# Antibody Fv design against a Qin prophage protein

Target, a bacterial Qin prophage protein or one domain of it: MDQVVIFKQIFDKVRNDLNYQWFYSELKRHNVSHYIYYLATENVHIVLKNDNTVLLKGLKNIVSVKFSKDRHLIETTSNKLKSREITFQEYRRNLAKAGVFSVGYKYPRTKKILLYL

Starting Fv, numbered sequentially along each chain: VH: QVQLQETGGGLVQPGGSMKISCVTSGFTFSKYNMSWVRQSPGKGLEWVAEILIKKRGYTTYYAPSVKGRFTVSRDDSQNMVYLQMNNLRAEDTGIYYCAQIKPKTSSMEYWGQGTTVTVSS VL: DIVLTQTPLTLPVSPGQRATISCRASQSVSFGGTNWLNWYQQKPGQPPKLLVHAGSKLHSGVPARFSGSGSGTDFTLTIHPVEPEDFATYYCQQTFDLPLTFGGGTKLEIK

The predicted pose of the binder on its target:
């Protein structure tokens, strides 16, 4: 199976079922170093431990990212996703309104890196 | 005044099916996510499934151990939550609780009394 | 899955004493200014009862002798003073990621 297809299935599944423990274990199994998810396009830039990269292209529904630093909205919308009070697409739109350009994750060190425009 | 009561448990053979129910009262049922949790001597407390509210499309989530075999559903007009369990295994044996999910922290604020499901030949 | 390890498994205490129950998570359960960790009490023949949510917030109607503390991977439930009605099993639960998971329990027993 093509590596792009494998990663697309992994990312699509976690967006739908929010099973992040399975998701992180799959990233580890496929030797992912880190990834960056771009809110405007839904592109995902995946970097492997051998420094090879994989690009997952978003399909549609481009949103604009506001020039903003609404830290309260970032925190509240992130908590609402974690508690399943909102959907992933609602979360994405709220982060874009708050000025977040991308969300990063670096395995195994679990801190997200939020990038502003 | 908040009450949750599970019904429908009993004895079933391995490979069999069973549907259990939870009737609720004393809160605005349609505004709360609902969950099923089971308890057994071998595995302790184990989260089974969660179903979101209508505004979130009644989205469902499942523990890996039951995904594909169990279906959670709800009827907001009757204040009911259901769990359809198919292809049952001995390890599914336990007391099944329904619980109301409190927003923000996802704590299980109110629990039913439980209904016992026994999977044995 | 996030594994929650509770210690001790069994905790004998006398009424009036302090009981301290530990819950250690296999990864941090702190996110967004919140500790995604709850504590429950369960007596025989009854469902679990919520005691503490968000790591340290006492649920409504729970006596002040219960307190929760900790962050990240290490959490503690403290009961002081222990009353006769507190002899029960105590569980921690993480709600940080699906699947939601519970600790194995700590049985508080009369000494």

All structures and outcomes here were computed, and none was confirmed by experiment.

## 1. Light F31D/G32S

In CDR-L1, light F31 packed against the target's helical S78 and K82, and the backbone of light G32 hydrogen-bonded to target N79. The pair was predicted to bind better than the starting design and was carried forward.

Light D31 only grazed target K82, and light S32 made no lasting contact. Elsewhere, heavy Y61 gained packing on target N16, while the salt bridges to target D17 and K82 disappeared. These contacts did not explain the gain.

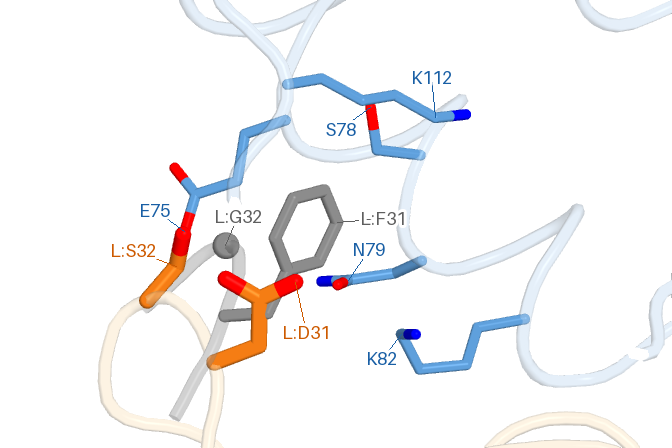
Light F31D/G32S near target S78, N79, K82 and K112, with old side chains gray, new ones orange and target residues blue. Dashes in these pictures mark polar contacts in a single prediction; the text counts only contacts that most of the models share.

## 2. Heavy N33R/R56N and light D97E

Heavy N33 (CDR-H1) hydrogen-bonded to the backbone of target R84. Heavy R56 (CDR-H2) bonded to the backbone of target E85, packed on I86 and formed a salt bridge with E90. Light D97 (CDR-L3) bonded to the backbone of target Q21.

The bottom line was much poorer predicted binding, and the edits were dropped. No reliable complex emerged. An arginine beside target R84 may have been repelled, and asparagine probably lacked the reach of heavy R56.

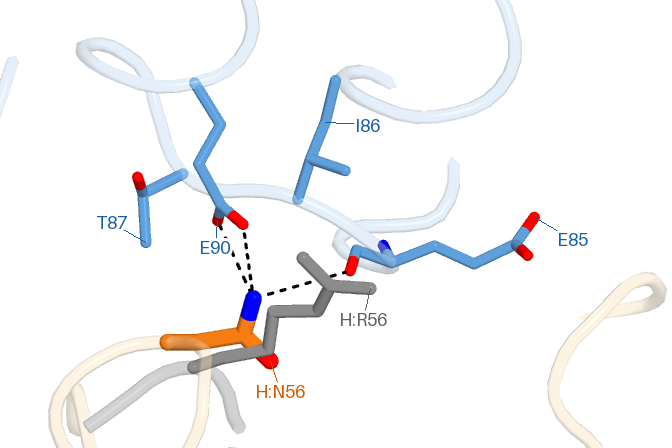
Heavy R56N near target E85, I86, T87 and E90.

## 3. Heavy N33Y and light F96M

Heavy N33 bonded to the backbone of target R84, while light F96 in CDR-L3 held target K82 through packing and a backbone hydrogen bond. The computed effect was strongly unfavorable, and the pair was set aside.

The Fv found no dependable placement. Flexible methionine may have supported the lysine's aliphatic stem less well than a flat ring, but this step could not separate the edits.

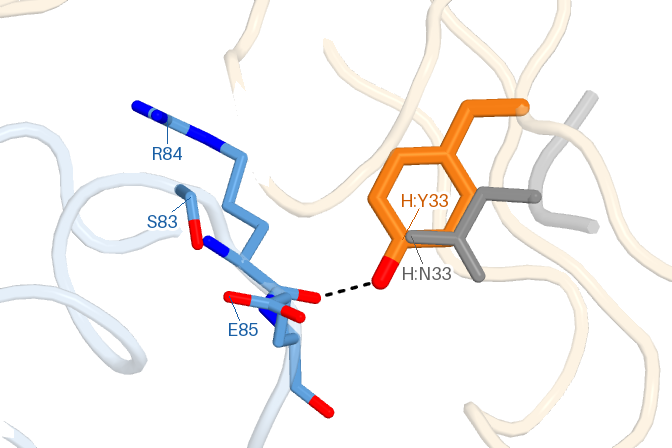
Heavy N33Y near target S83, R84 and E85.

## 4. Heavy N33Y and light T34V/L100M

Heavy N33 again started from its bond to target R84. Light T34 in CDR-L1 had no stable contact, and light L100 in CDR-L3 just brushed R84. With these edits, the binder was predicted to hold the target more firmly, and it became the best design so far.

Heavy Y33 bonded to the backbone of target S83 and R84 and packed on R84, a pairing that suits an aromatic ring with a hydroxyl. Light V34 packed on target N79, and light M100 stayed marginal. Heavy R56 moved its bond from target E85 to R84. Credit belonged to the set, but tyrosine's fit here cast suspicion on light F96M in step 3.

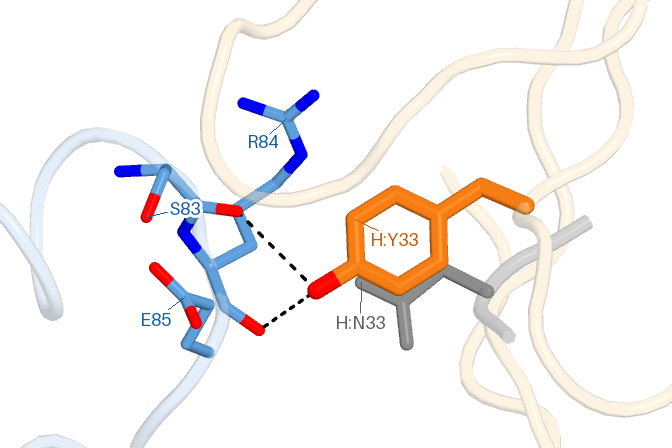
Heavy N33Y beside target S83, R84 and E85.

## 5. Heavy L52F and light V34L

Heavy L52 in CDR-H2 packed on target R84, and light V34 on target N79. Against the best design so far, these edits were predicted to leave a far poorer binder, and neither was kept.

The resulting pose was too uncertain to read. Both side chains had grown at existing packing sites, so crowding was a plausible cause.

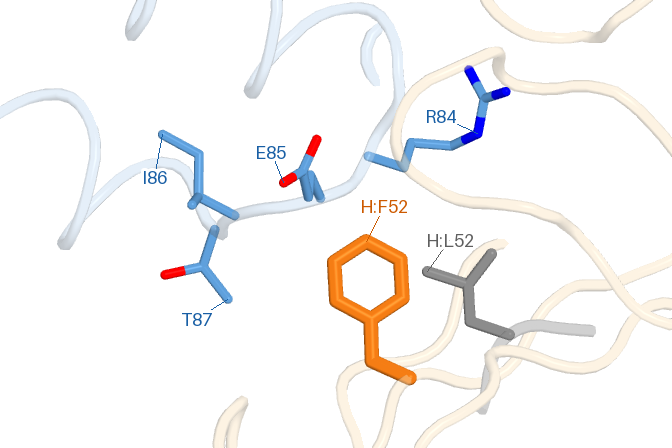
Heavy L52F near target R84, E85, I86 and T87.

## 6. Heavy R56H/K104N

Heavy R56 bonded to the backbone of target R84, and heavy K104 in CDR-H3 lightly touched target S83 and E85. Taken together, the edits appeared to disfavor predicted binding sharply and were discarded.

No trustworthy interface formed. Histidine may have been too short to replace the arginine's bond, and the pair also removed positive charge near acidic target E85.

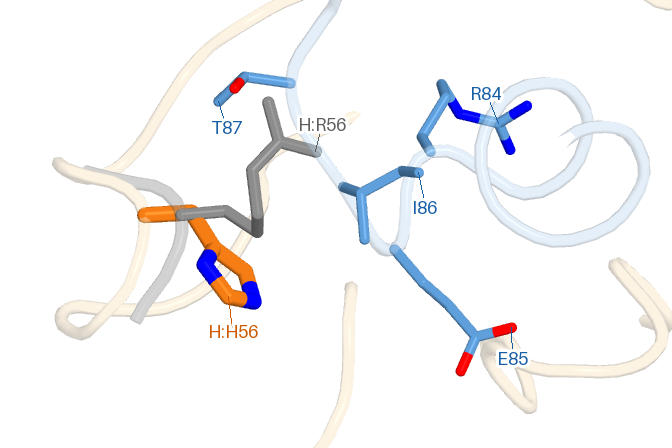
Heavy R56H laid onto the earlier design's pose, near target R84 through T87.

## 7. Heavy R56N and light S32G/D97E

Heavy R56 bonded to the backbone of target R84. Light S32 by now packed on target E75 and made a backbone bond to N79, while light D97 formed a salt bridge with target K82. The variant was computed to be far worse than the best design so far, which stood.

Its placement was unresolved. Heavy R56N and light D97E had also appeared in step 2, making them joint suspects. Glutamate kept the charge, but its extra length may have misaligned the bridge.

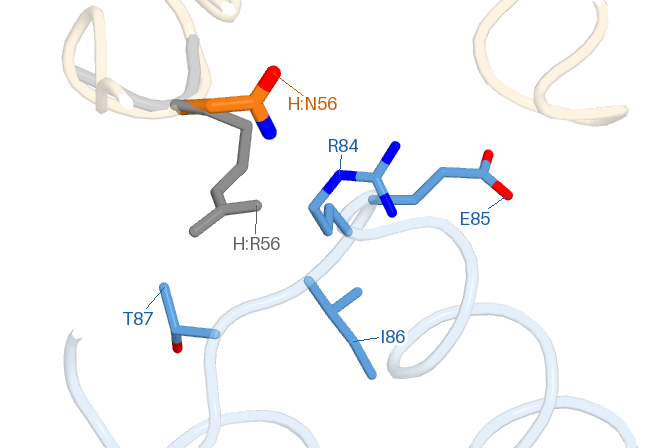
Heavy R56N overlaid on the earlier pose, near target R84 through T87.

## 8. Light S32Y/L98F

Light S32 contacted target E75 and N79, and light L98 in CDR-L3 packed on target L18. The net result was poorer predicted binding, so the pair was left behind.

Light Y32 kept both contacts and added packing on target S78 and L115. Light F98 traded target L18 for N19 and R84. Heavy Y61 also lost target L18, and light I2 and Q27 lost target Q21. The larger rings probably shifted the Fv off this patch, costing more than their new packing supplied.

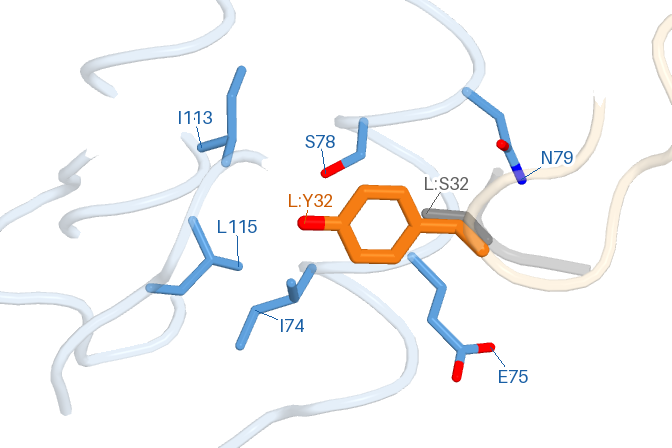
Light S32Y near target E75, S78, N79 and L115.

## 9. Heavy G57E and light S28I

Neither heavy G57 in CDR-H2 nor light S28 in CDR-L1 had a persistent target contact. The modelled effect on binding was favorable, and this became the best design so far.

Both new residues also stayed clear of the target, although light D97 gained packing on target Y20. An indirect effect on loop shape was possible, but the contacts offered no clear explanation.

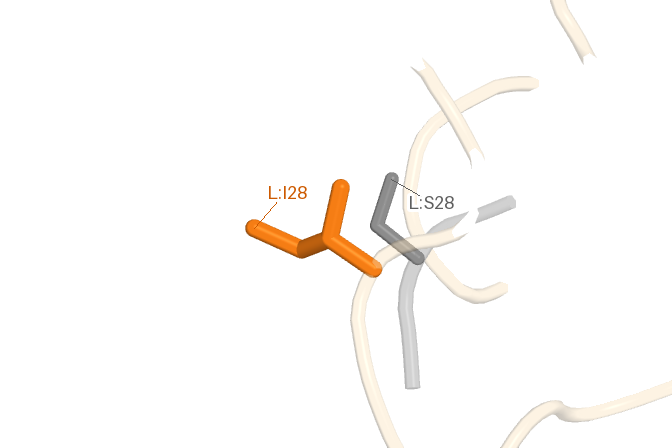
Light S28I, with no target residue close enough to draw.

## 10. Heavy Y33P/R56Y and light L98V

Heavy Y33 bonded to the backbone of target S83, R84 and E85 and packed on R84. Heavy R56 bonded to the R84 backbone and lay against target I86 and T87. Light L98 packed on target L18 and shared a backbone-to-backbone bond with it.

With these edits, the binder was expected to hold the target far less firmly, and they were rejected. No credible pose remained. Proline could not supply the hydroxyl's bonds, and with the other anchors altered too, the losses may have compounded.

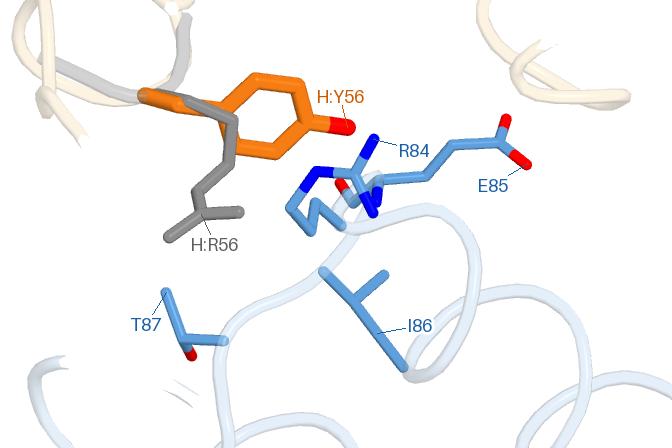
Heavy R56Y placed on the earlier pose, near target R84 through T87.

## 11. Heavy R56S and light L98W

Heavy R56 lay along the target's R84 to T87 loop, and light L98 sat on target L18. Compared with the best design so far, the pair was predicted to give a much weaker binder and was dropped.

The binding mode was again uncertain. Serine was probably too short to span the loop, while tryptophan may have crowded a site that fitted leucine.

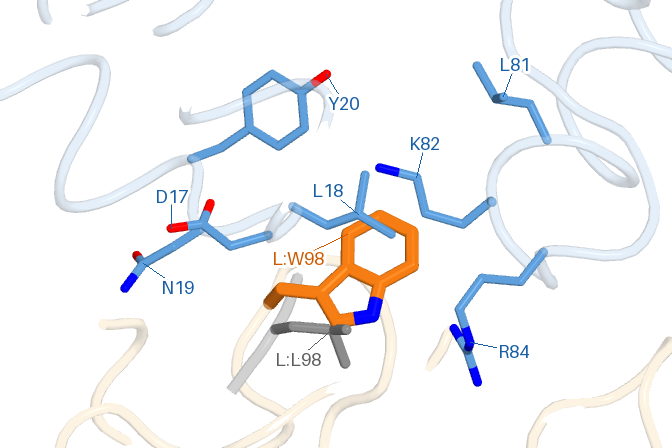
Light L98W set on the earlier pose, near target D17, L18, N19, Y20 and R84.

## 12. Heavy Y33L/S106R

Heavy Y33 bonded along the backbone of target S83 to E85, and heavy S106 in CDR-H3 grazed target S83 and R84. As a pair, the edits appeared to disfavor modelled binding heavily and were not kept.

Heavy L33 only skimmed the target. Heavy R106 packed on target S83 but brought positive charge close to R84. Heavy E50 lost its salt bridge with target R84, and heavy Y61 its packing on target L18 and R84. Missing hydrogen bonds and charge repulsion likely unsettled the site together.

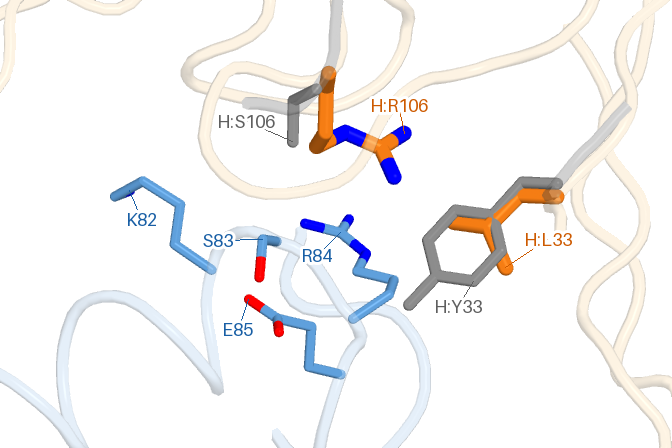
Heavy Y33L/S106R near target K82, S83, R84 and E85.

## 13. Heavy E50H and light D31N/P99G

Heavy E50 in CDR-H2 formed a salt bridge with target R84, and light D31 by now formed one with K112 on a target strand. Light P99 in CDR-L3 brushed target N19. The variant was predicted to be far worse, leaving the best design so far unchanged.

No convincing complex formed. Removing the acidic partners of these basic target residues was a likely cause, though glycine may also have loosened CDR-L3.

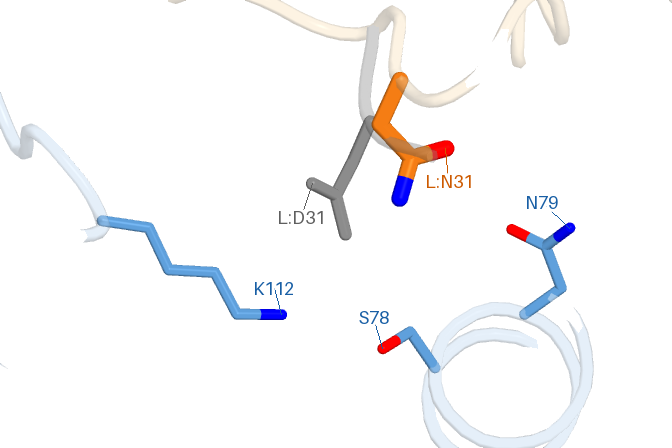
Light D31N superimposed on the earlier pose, near target S78, N79 and K112.

## 14. Light S32G/V34T

These edits restored starting residues where light S32 contacted target E75 and N79 and light V34 packed on N79. The upshot was much poorer computed binding, and the reversions were discarded.

Light G32 kept the backbone bond to target N79 but lost E75, and light T34 replaced packing on N79 with a hydrogen bond. Heavy Y33 lost its bonds to target S83 and E85. Snug packing on this helix may therefore have helped position the whole Fv.

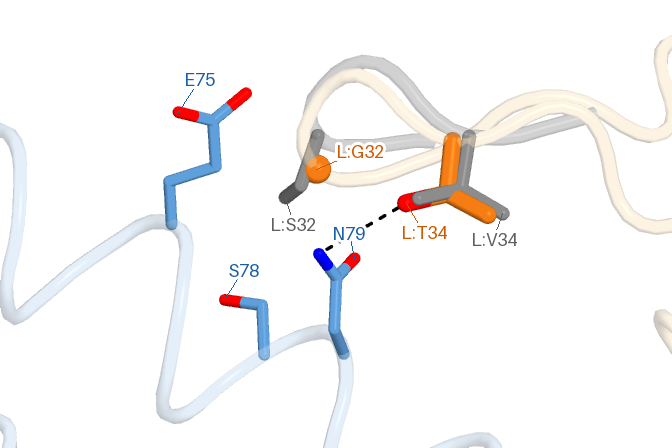
Light S32G/V34T near target E75, S78 and N79.

## 15. Heavy E50D and light T95Q

Heavy E50 paired with the charge of target R84, and light T95 in CDR-L3 made glancing contact with target K82. The predicted effect was unfavorable, and the pair was not adopted.

Heavy D50 retained the salt bridge, and light Q95 only brushed target K82 and R84. The shorter acid might have strained the geometry, but the contacts did not account for the loss.

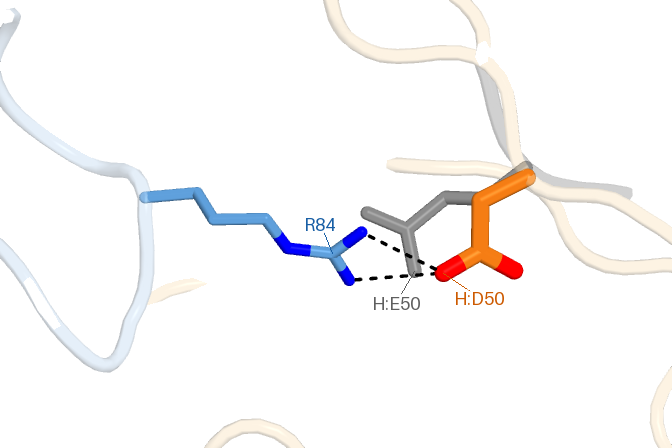
Heavy E50D beside target R84.

## The final design and what the target favors

The overall best came from step 9, combining heavy N33Y/G57E with light S28I/F31D/G32S/T34V/L100M. It was predicted to bind far better than the start, with a confidently modelled interface.

Final sequence: VH: QVQLQETGGGLVQPGGSMKISCVTSGFTFSKYYMSWVRQSPGKGLEWVAEILIKKREYTTYYAPSVKGRFTVSRDDSQNMVYLQMNNLRAEDTGIYYCAQIKPKTSSMEYWGQGTTVTVSS VL: DIVLTQTPLTLPVSPGQRATISCRASQIVSDSGVNWLNWYQQKPGQPPKLLVHAGSKLHSGVPARFSGSGSGTDFTLTIHPVEPEDFATYYCQQTFDLPMTFGGGTKLEIK

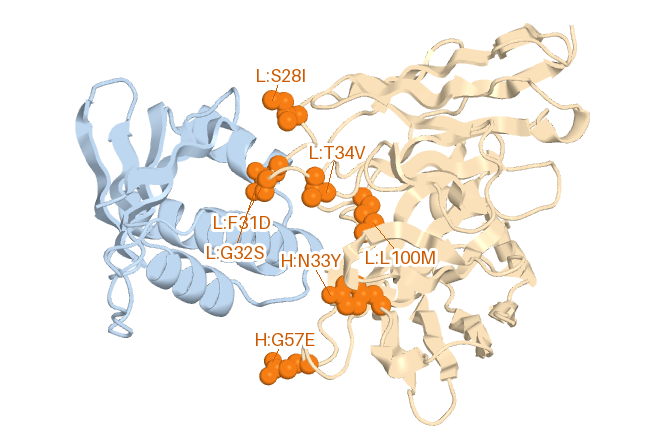
The final complex, with the target pale blue, the binder pale orange and side chains that differ from the start as orange spheres.

The predictions favored enclosing target R84 with an acid at heavy 50, preferably glutamate, and packing from heavy Y33, L52 and Y61. The surrounding loop's backbone suited a tyrosine hydroxyl at heavy 33 and a long arginine at heavy 56. Every variant that replaced this arginine fared much worse, though always alongside other edits.

On the light chain, they favored compact S32 and V34 against target E75 and N79, aromatic W36 and F96 against target K82, and aspartates at light 97 and 31 facing target K82 and K112. Leucine at light 98 suited target L18.

The predictions argued against added positive charge near target R84, removal of the acidic partners, extra bulk at heavy 52 or light 34 and 98, and reverting light 32 and 34. Since every step combined edits, these preferences remained inferences about individual positions.